# Fitting a helical minibinder to a Pseudomonas DUF3018 protein

The target is a DUF3018 domain-containing protein from Pseudomonas: MSYEEKTKQPLSAADRQRLFKERQREAGFRHTTVWIHTETEQEGRQAARDGKPLKPMGTKDPLSWAAGWISEKGKQ

The starting minibinder has 79 residues: SDELEELFRWVREVKKEIRELEKEFEEFLKRAEESADGEEDEDEILEKAKRYKEVLGQIKDIFRQVVRERLEEAEEEAD

Structure prediction before any mutation:
Amino acid sequence: MSYEEKTKQPLSAADRQRLFKERQREAGFRHTTVWIHTETEQEGRQAARDGKPLKPMGTKDPLSWAAGWISEKGKQ
Amino acid sequence: SDELEELFRWVREVKKEIRELEKEFEEFLKRAEESADGEEDEDEILEKAKRYKEVLGQIKDIFRQVVRERLEEAEEEAD
Repeated sequence: MSYEEKTKQPLSAADRQRLFKERQREAGFRHTTVWIHTETEQEGRQAARDGKPLKPMGTKDPLSWAAGWISEKGKQ
Repeated sequence: SDELEELFRWVREVKKEIRELEKEFEEFLKRAEESADGEEDEDEILEKAKRYKEVLGQIKDIFRQVVRERLEEAEEEAD
């Protein structure tokens, strides 16, 4: 009988997720449904107020920039 | 009502911007594949492209969530 015995023990999914969350918070991120970098989110919001197009690539965090842009555009 | 018309106009505008972003990303992938052909760091370049595709999907998810919230608010105000 060949039972699957692990000769290597990588970090569990829970341990990897916990370490990731700790690193994100230390870097200034906050969590909602997704992790948001708050300064970059505000940059996206300001771009929407200024009438600028959705251009998240090249920013520190494209997802956060886009989230801010989209949310602010919806208020207008 | 005027609120629903404004919402649908906004939805069309944001969808247009997201399609433009998709086109830019597809062009980036094409160029990344061309420059990675036969190069030793090809895996790093393709992994970065994979992450950008994931981020684009997340942006679409955020947009859909905002649309749902705006529709619910507009329906409550129209009642």

The site on the target comprises a loop from Pro53 to Met57 and a helix carrying Leu63, Ala66, Ala67, Trp69, Ile70, Lys73 and Gly74. The binder has two helices joined by a loop, and at the outset it cannot be placed on the target with confidence. All structures and outcomes here are computed, and none has been checked by experiment.

Each design is made from, and compared with, the best so far, called the parent. Mutations are always in the binder.

## Along the binder's two helices

Design 1 puts tyrosine in place of Phe25, in the first helix, and ranks about the same. The ring gains a hydroxyl, but the binder still has no reliable position on the target.

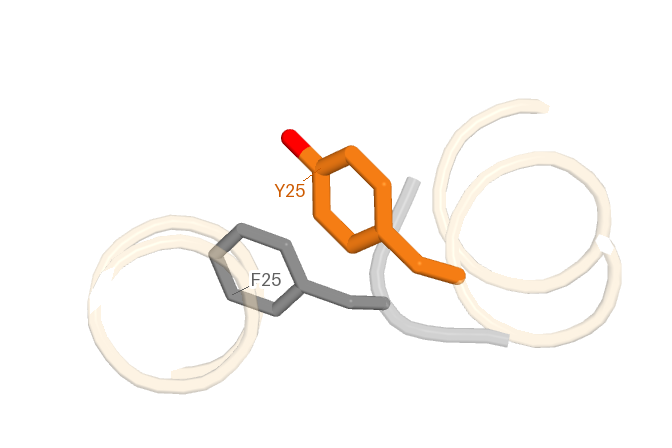
Tyrosine in place of Phe25, with the old side chain gray, the new one orange, and no target residue (blue in these close-ups) near enough to draw. Throughout, dashed lines are the polar contacts of just the one model drawn; the text follows the consensus of the predictions, so the two can differ.

Design 2 has arginine in place of Val55, lysine in place of Gln58 and leucine in place of Ile59. It is predicted to bind worse. The second helix gains positive charge, but with both poses uncertain, no contacts explain the drop.

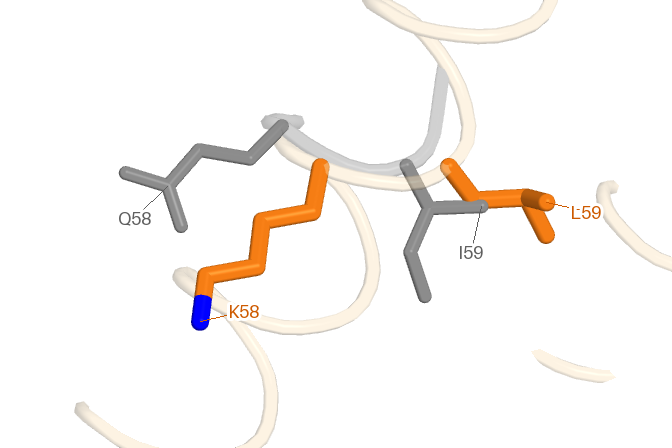
Leucine in place of Ile59 and lysine in place of Gln58, with the old binder laid onto the new pose.

In design 3, arginine in place of Lys16 is predicted to be neutral. The first helix keeps its charge, and the docking remains unresolved.

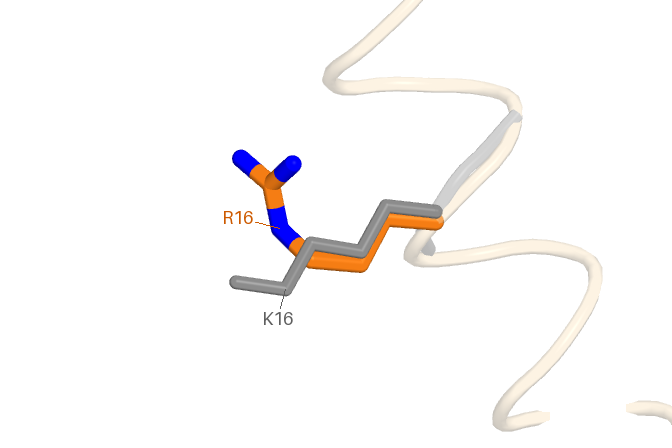
Arginine in place of Lys16, with the old binder laid onto the new pose.

Design 4, with methionine in place of Ile59, ranks worse. A branched side chain becomes longer and more flexible, but there is no trustworthy pose to show why that hurts. The starting sequence remains the parent.

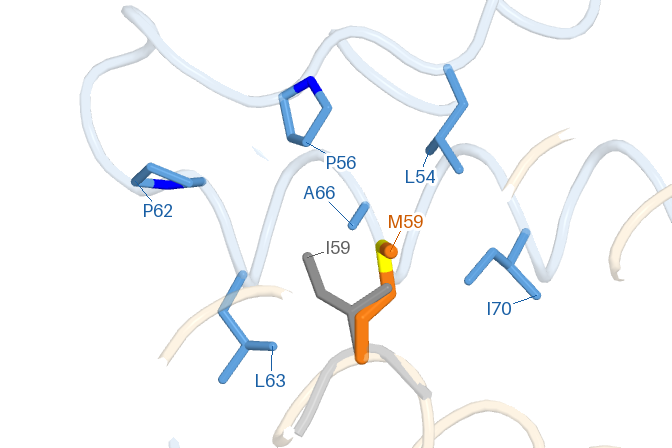
Methionine in place of Ile59, near target Pro56, Leu63 and Ala66.

Design 5 combines leucine in place of Ile62 with arginine in place of Gln65, and computed binding goes up. A defined pose appears: on the binder's second helix, Leu62 rests against target Leu63 and Ala67, while Arg65 meets target Thr33. Leucine suits helices better than isoleucine and may fit this nonpolar patch more comfortably, though either mutation could be responsible. Both are carried forward.

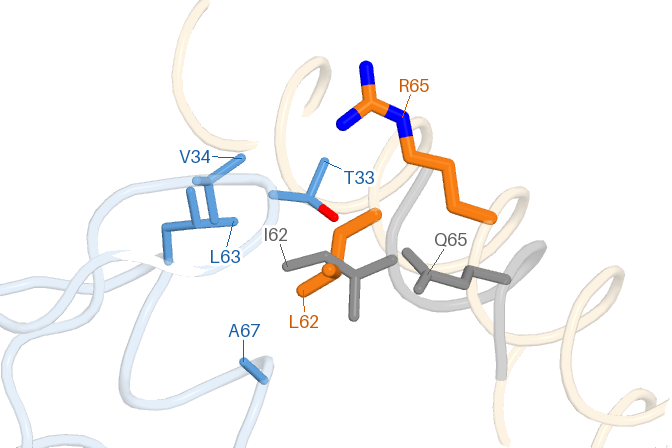
Leucine in place of Ile62 and arginine in place of Gln65, with target Thr33, Val34, Leu63 and Ala67.

With arginine in place of Glu6, design 6 is favored by the calculation and becomes the parent. Neither side chain makes lasting contact from this spot early in the first helix, and a salt bridge between binder Glu13 and target Lys73 disappears. The contacts do not account for the gain.

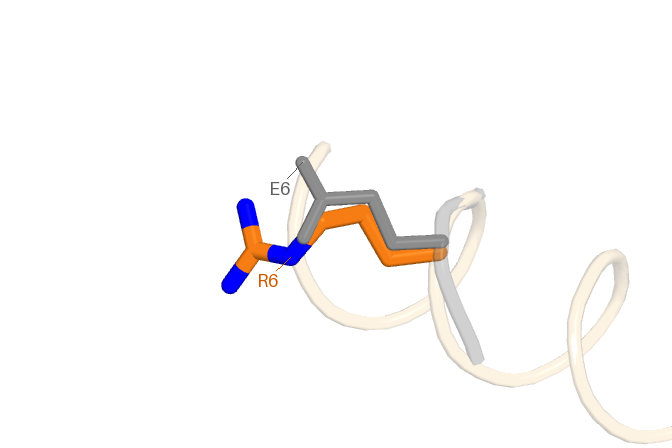
Arginine in place of Glu6, with no target residue near enough to draw.

## Facing the target's loop and Leu63

Design 7 carries valine in place of Glu17 and tyrosine in place of Arg65. It ranks far worse. In the parent, Glu17 reaches from the first helix to lie against target Pro53, Leu54 and Trp69, hydrogen bonding to the Leu54 backbone. Valine cannot make that bond, which may be why the pose becomes uncertain, although replacing the arginine beside target Thr33 could also contribute.

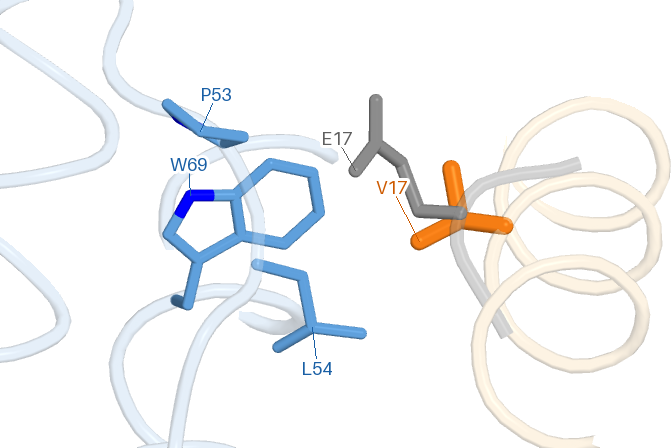
Valine in place of Glu17, beside target Pro53, Leu54 and Trp69.

Design 8 brings asparagine in place of Glu20, phenylalanine in place of Tyr52 and alanine in place of Glu72. It is predicted to bind better, and all three mutations are kept. Positions 20 and 72 have no consistent contact before or after, while either ring at 52, in the second helix, leans on target Met57. Dropping the hydroxyl may suit that nonpolar neighbor, but its effect cannot be separated from the removal of two negative charges.

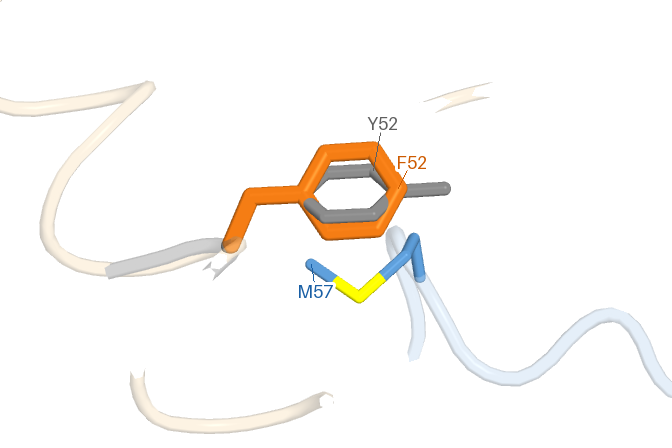
Phenylalanine in place of Tyr52, next to target Met57.

In design 9, alanine in place of Glu17 and alanine in place of Glu24 send computed binding sharply down. Ala17 still touches target Leu54 and Trp69, but loses Pro53 and the backbone hydrogen bond. Farther along the first helix, Glu24's salt bridge to target Lys55 is gone, and binder Phe63 also parts from target Ile70. Losing both polar links to the loop is a plausible cause.

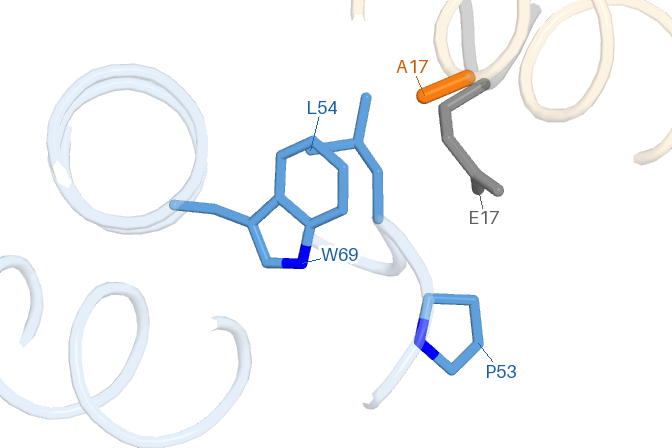
Alanine in place of Glu17, with target Pro53, Leu54 and Trp69.

Design 10 has valine in place of Glu24, arginine in place of Gln58 and aspartate in place of Leu62. The calculation strongly disfavors it, and the binder docks differently. Val24 meets target Met57 instead of pairing with Lys55. Position 58 leaves target Leu63 to graze Thr32 and Val34, and position 62 moves from target Leu63 and Ala67 to Ile70. Burying aspartate's charge on leucine's nonpolar patch would be costly, which may drive the shift.

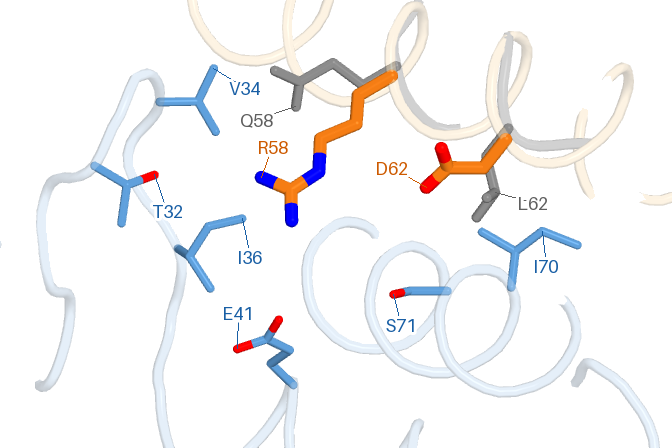
Arginine in place of Gln58 and aspartate in place of Leu62, near target Thr32, Val34 and Ile70, with the old binder laid onto the new pose.

Design 11 pairs aspartate in place of Glu17 with phenylalanine in place of Ile59, and is predicted to bind far worse. No dependable pose remains. Aspartate keeps the charge but may be too short to reach the target's Leu54 backbone, while phenylalanine may crowd the space where Ile59 meets target Pro56 and Ala66.

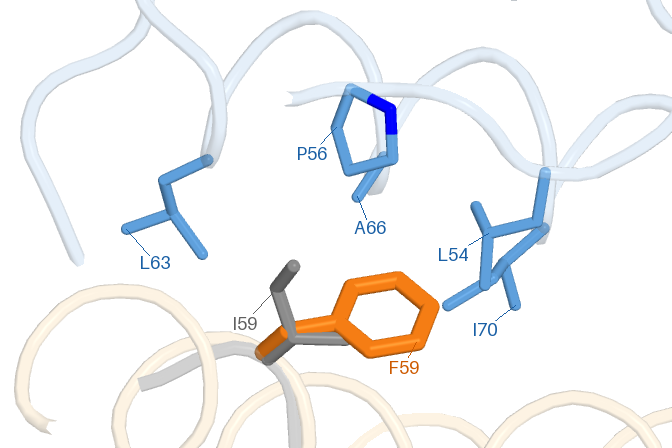
Phenylalanine in place of Ile59, laid onto the parent's pose near target Leu54, Pro56, Leu63, Ala66 and Ile70.

Design 12 introduces tyrosine in place of Arg9, leucine in place of Gln58 and serine in place of Arg70. It ranks far worse, and its placement is uncertain. In the parent, Arg9 has no regular partner, Gln58 lies against target Leu63, and Arg70, late in the second helix, hydrogen bonds to the backbone of target Gly74. Serine probably cannot span that gap, though the three effects are not separated.

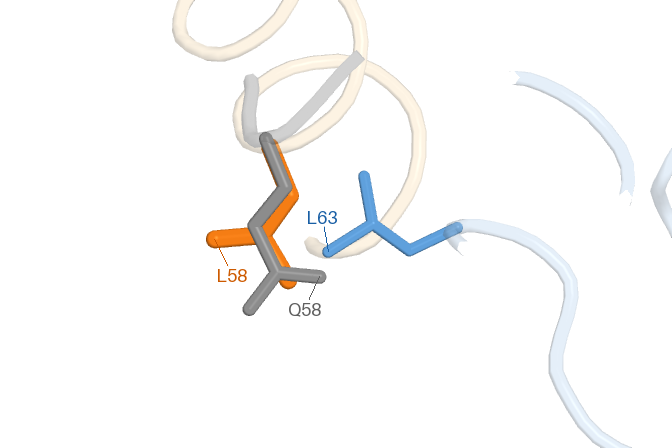
Leucine in place of Gln58, beside target Leu63.

Design 13 uses glutamine in place of Glu17, glutamate in place of Gln58 and glutamate in place of Leu62. Computed binding falls steeply, and the pose is no longer well defined. Two acids replace side chains that covered target Leu63, likely a poor match for a greasy surface, and position 17 loses its charge beside the target's loop.

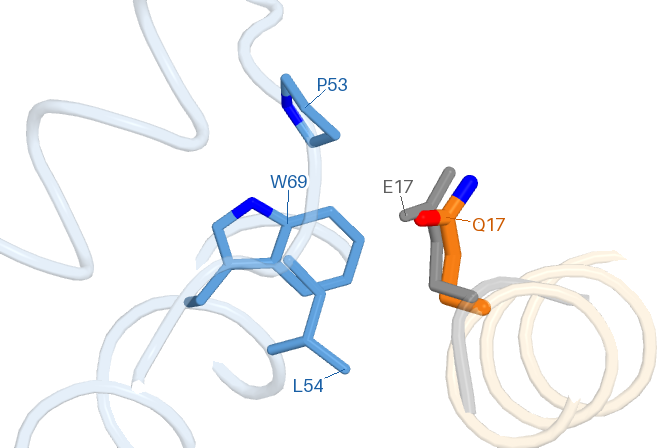
Glutamine in place of Glu17, laid onto the parent's pose near target Pro53, Leu54 and Trp69.

In design 14, lysine in place of Glu17 is predicted to be strongly deleterious. This mutation alone is enough to unsettle the pose. Glutamate can accept a hydrogen bond from the target's Leu54 backbone, whereas lysine's charged amine cannot. The other replacements at 17 are consistent with a need for both glutamate's reach and its charge, although each comes with additional mutations.

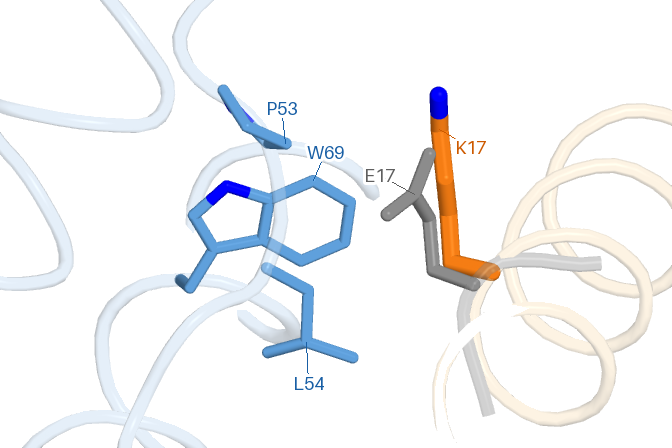
Lysine in place of Glu17, facing target Pro53, Leu54 and Trp69.

## Around the end of the target's helix

Design 15 puts aspartate in place of Arg6 and asparagine in place of Arg9, and ranks worse. Neither position engages the target consistently in either version. The result agrees with the earlier preference for arginine over an acid at 6, but again the contacts offer no explanation.

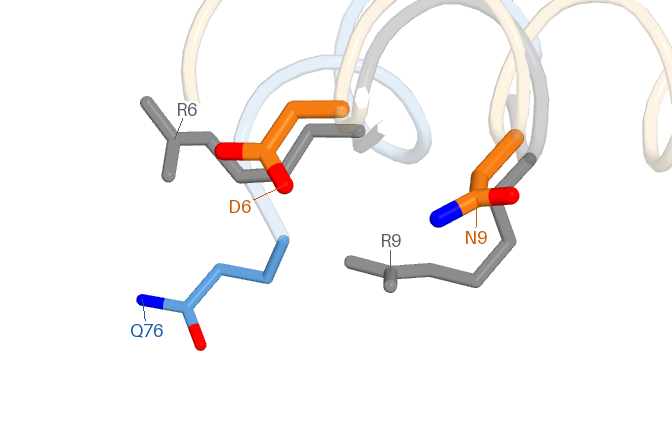
Aspartate in place of Arg6 and asparagine in place of Arg9, with target Gln76.

Design 16 has glutamate in place of Trp10, valine in place of Gln58 and valine in place of Arg65. It is heavily disfavored by the calculation and cannot be docked reliably. The parent's Trp10, in the first helix, covers target Ile70, Lys73 and Gly74 and hydrogen bonds to the Ile70 backbone. Glutamate offers neither the broad ring nor its hydrogen bond donor, a likely loss, though the valines also replace residues touching target Leu63 and Thr33.

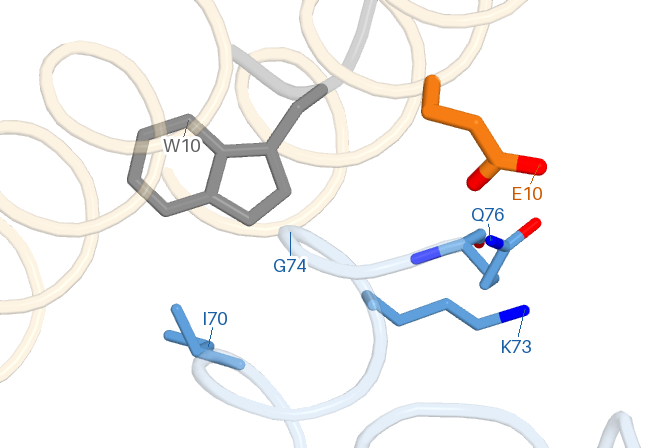
Glutamate in place of Trp10, with target Ile70, Lys73, Gly74 and Gln76.

## The interface margins and the binder's loop

With arginine in place of Glu13 and phenylalanine in place of Leu21, both in the first helix, design 17 is predicted to bind much worse. Glu13 only brushes target Lys73, as does Arg13, which also skims Gln76. Phe21 keeps leucine's contact with target Pro56 and adds Met57, but binder Ile59 loses touch with Pro56. The larger ring may disturb neighboring packing, or the arginine may be repelled by Lys73.

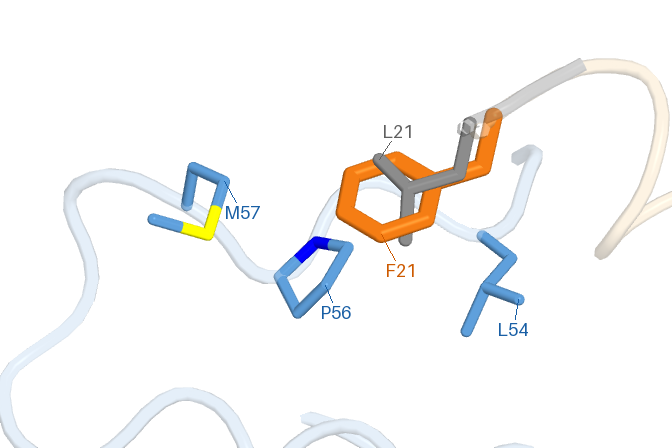
Phenylalanine in place of Leu21, beside target Leu54, Pro56 and Met57.

Design 18, with alanine in place of Gly38, leaves computed binding essentially unchanged. The position lies in the binder's loop, where neither residue holds a contact with the target. Design 8 stays the parent.

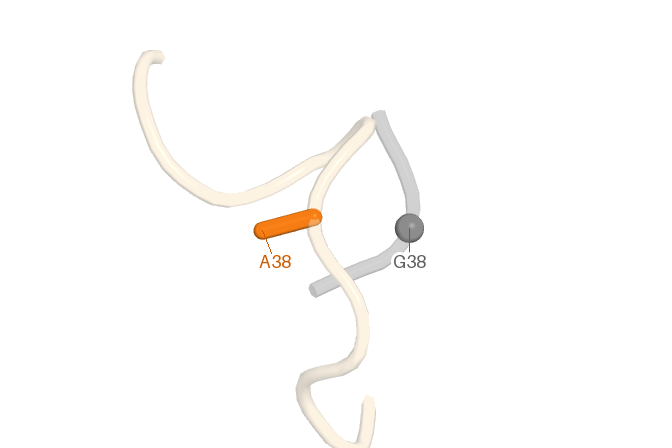
Alanine in place of Gly38, with the old binder laid onto the new pose.

In design 19, methionine in place of Val66 is predicted to be beneficial and is kept. Valine makes no persistent contact from this second-helix position, whereas methionine reaches target Ile70. Its longer, flexible side chain probably extends the nonpolar cover over that residue.

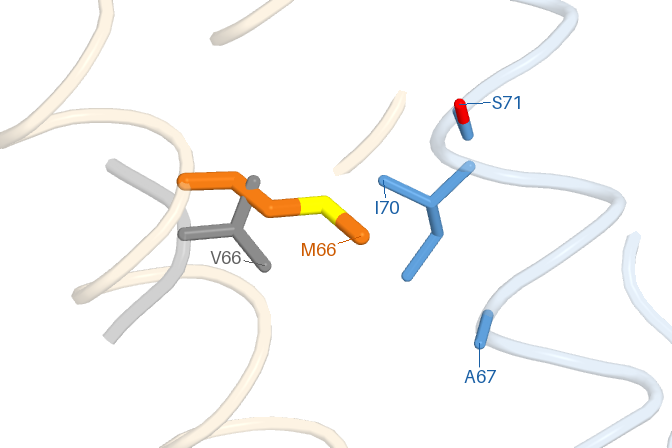
Methionine in place of Val66, with target Ala67, Ile70 and Ser71.

## The whole interface

Design 19 is the best overall, ranking far better than the start, with a confidently predicted interface. It carries the new residues Arg6, Asn20, Phe52, Leu62, Arg65, Met66 and Ala72.

Its sequence is: SDELERLFRWVREVKKEIRNLEKEFEEFLKRAEESADGEEDEDEILEKAKRFKEVLGQIKDLFRRMVRERLAEAEEEAD

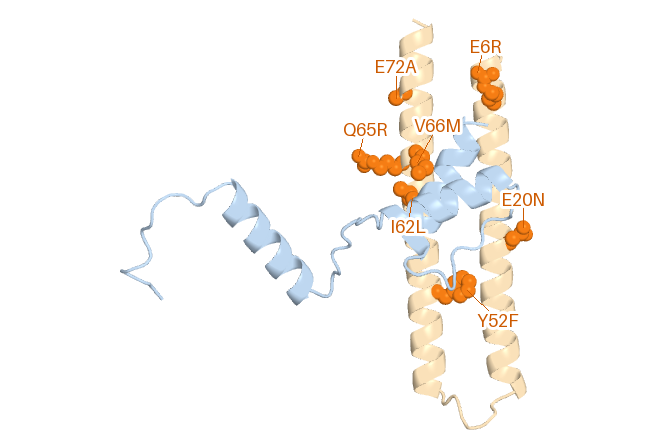
The final complex, with the target pale blue, the binder pale orange and side chains that differ from the start as orange spheres.

The predictions favor a binder that covers the target's helix with nonpolar side chains. Binder Val14, Phe63 and Met66 gather around target Ile70, Ile59 meets target Ala66, and Leu62 covers target Leu63 and Ala67, with Gln58 alongside. The target's loop takes similar packing, with binder Leu21 against its Leu54 and Pro56, and binder Phe52 and Val55 against its Met57.

Around that core, the favored design has long side chains making specific polar links. Glutamate at 17, bonded to the target's Leu54 backbone, has the clearest support. Binder Trp10 and Arg70 bond to the backbones of target Ile70 and Gly74 respectively, and binder Glu24 pairs with target Lys55. These three look worth keeping, though they are only changed in combination. Arginine is also favored at 6, despite lacking a steady contact.

The calculations argue against replacing Glu17 and, less directly, against acids at 62 or bulky rings at 21 and 59. They favor preserving the polar links and adding nonpolar reach where a side chain falls short of the target, as methionine does at 66.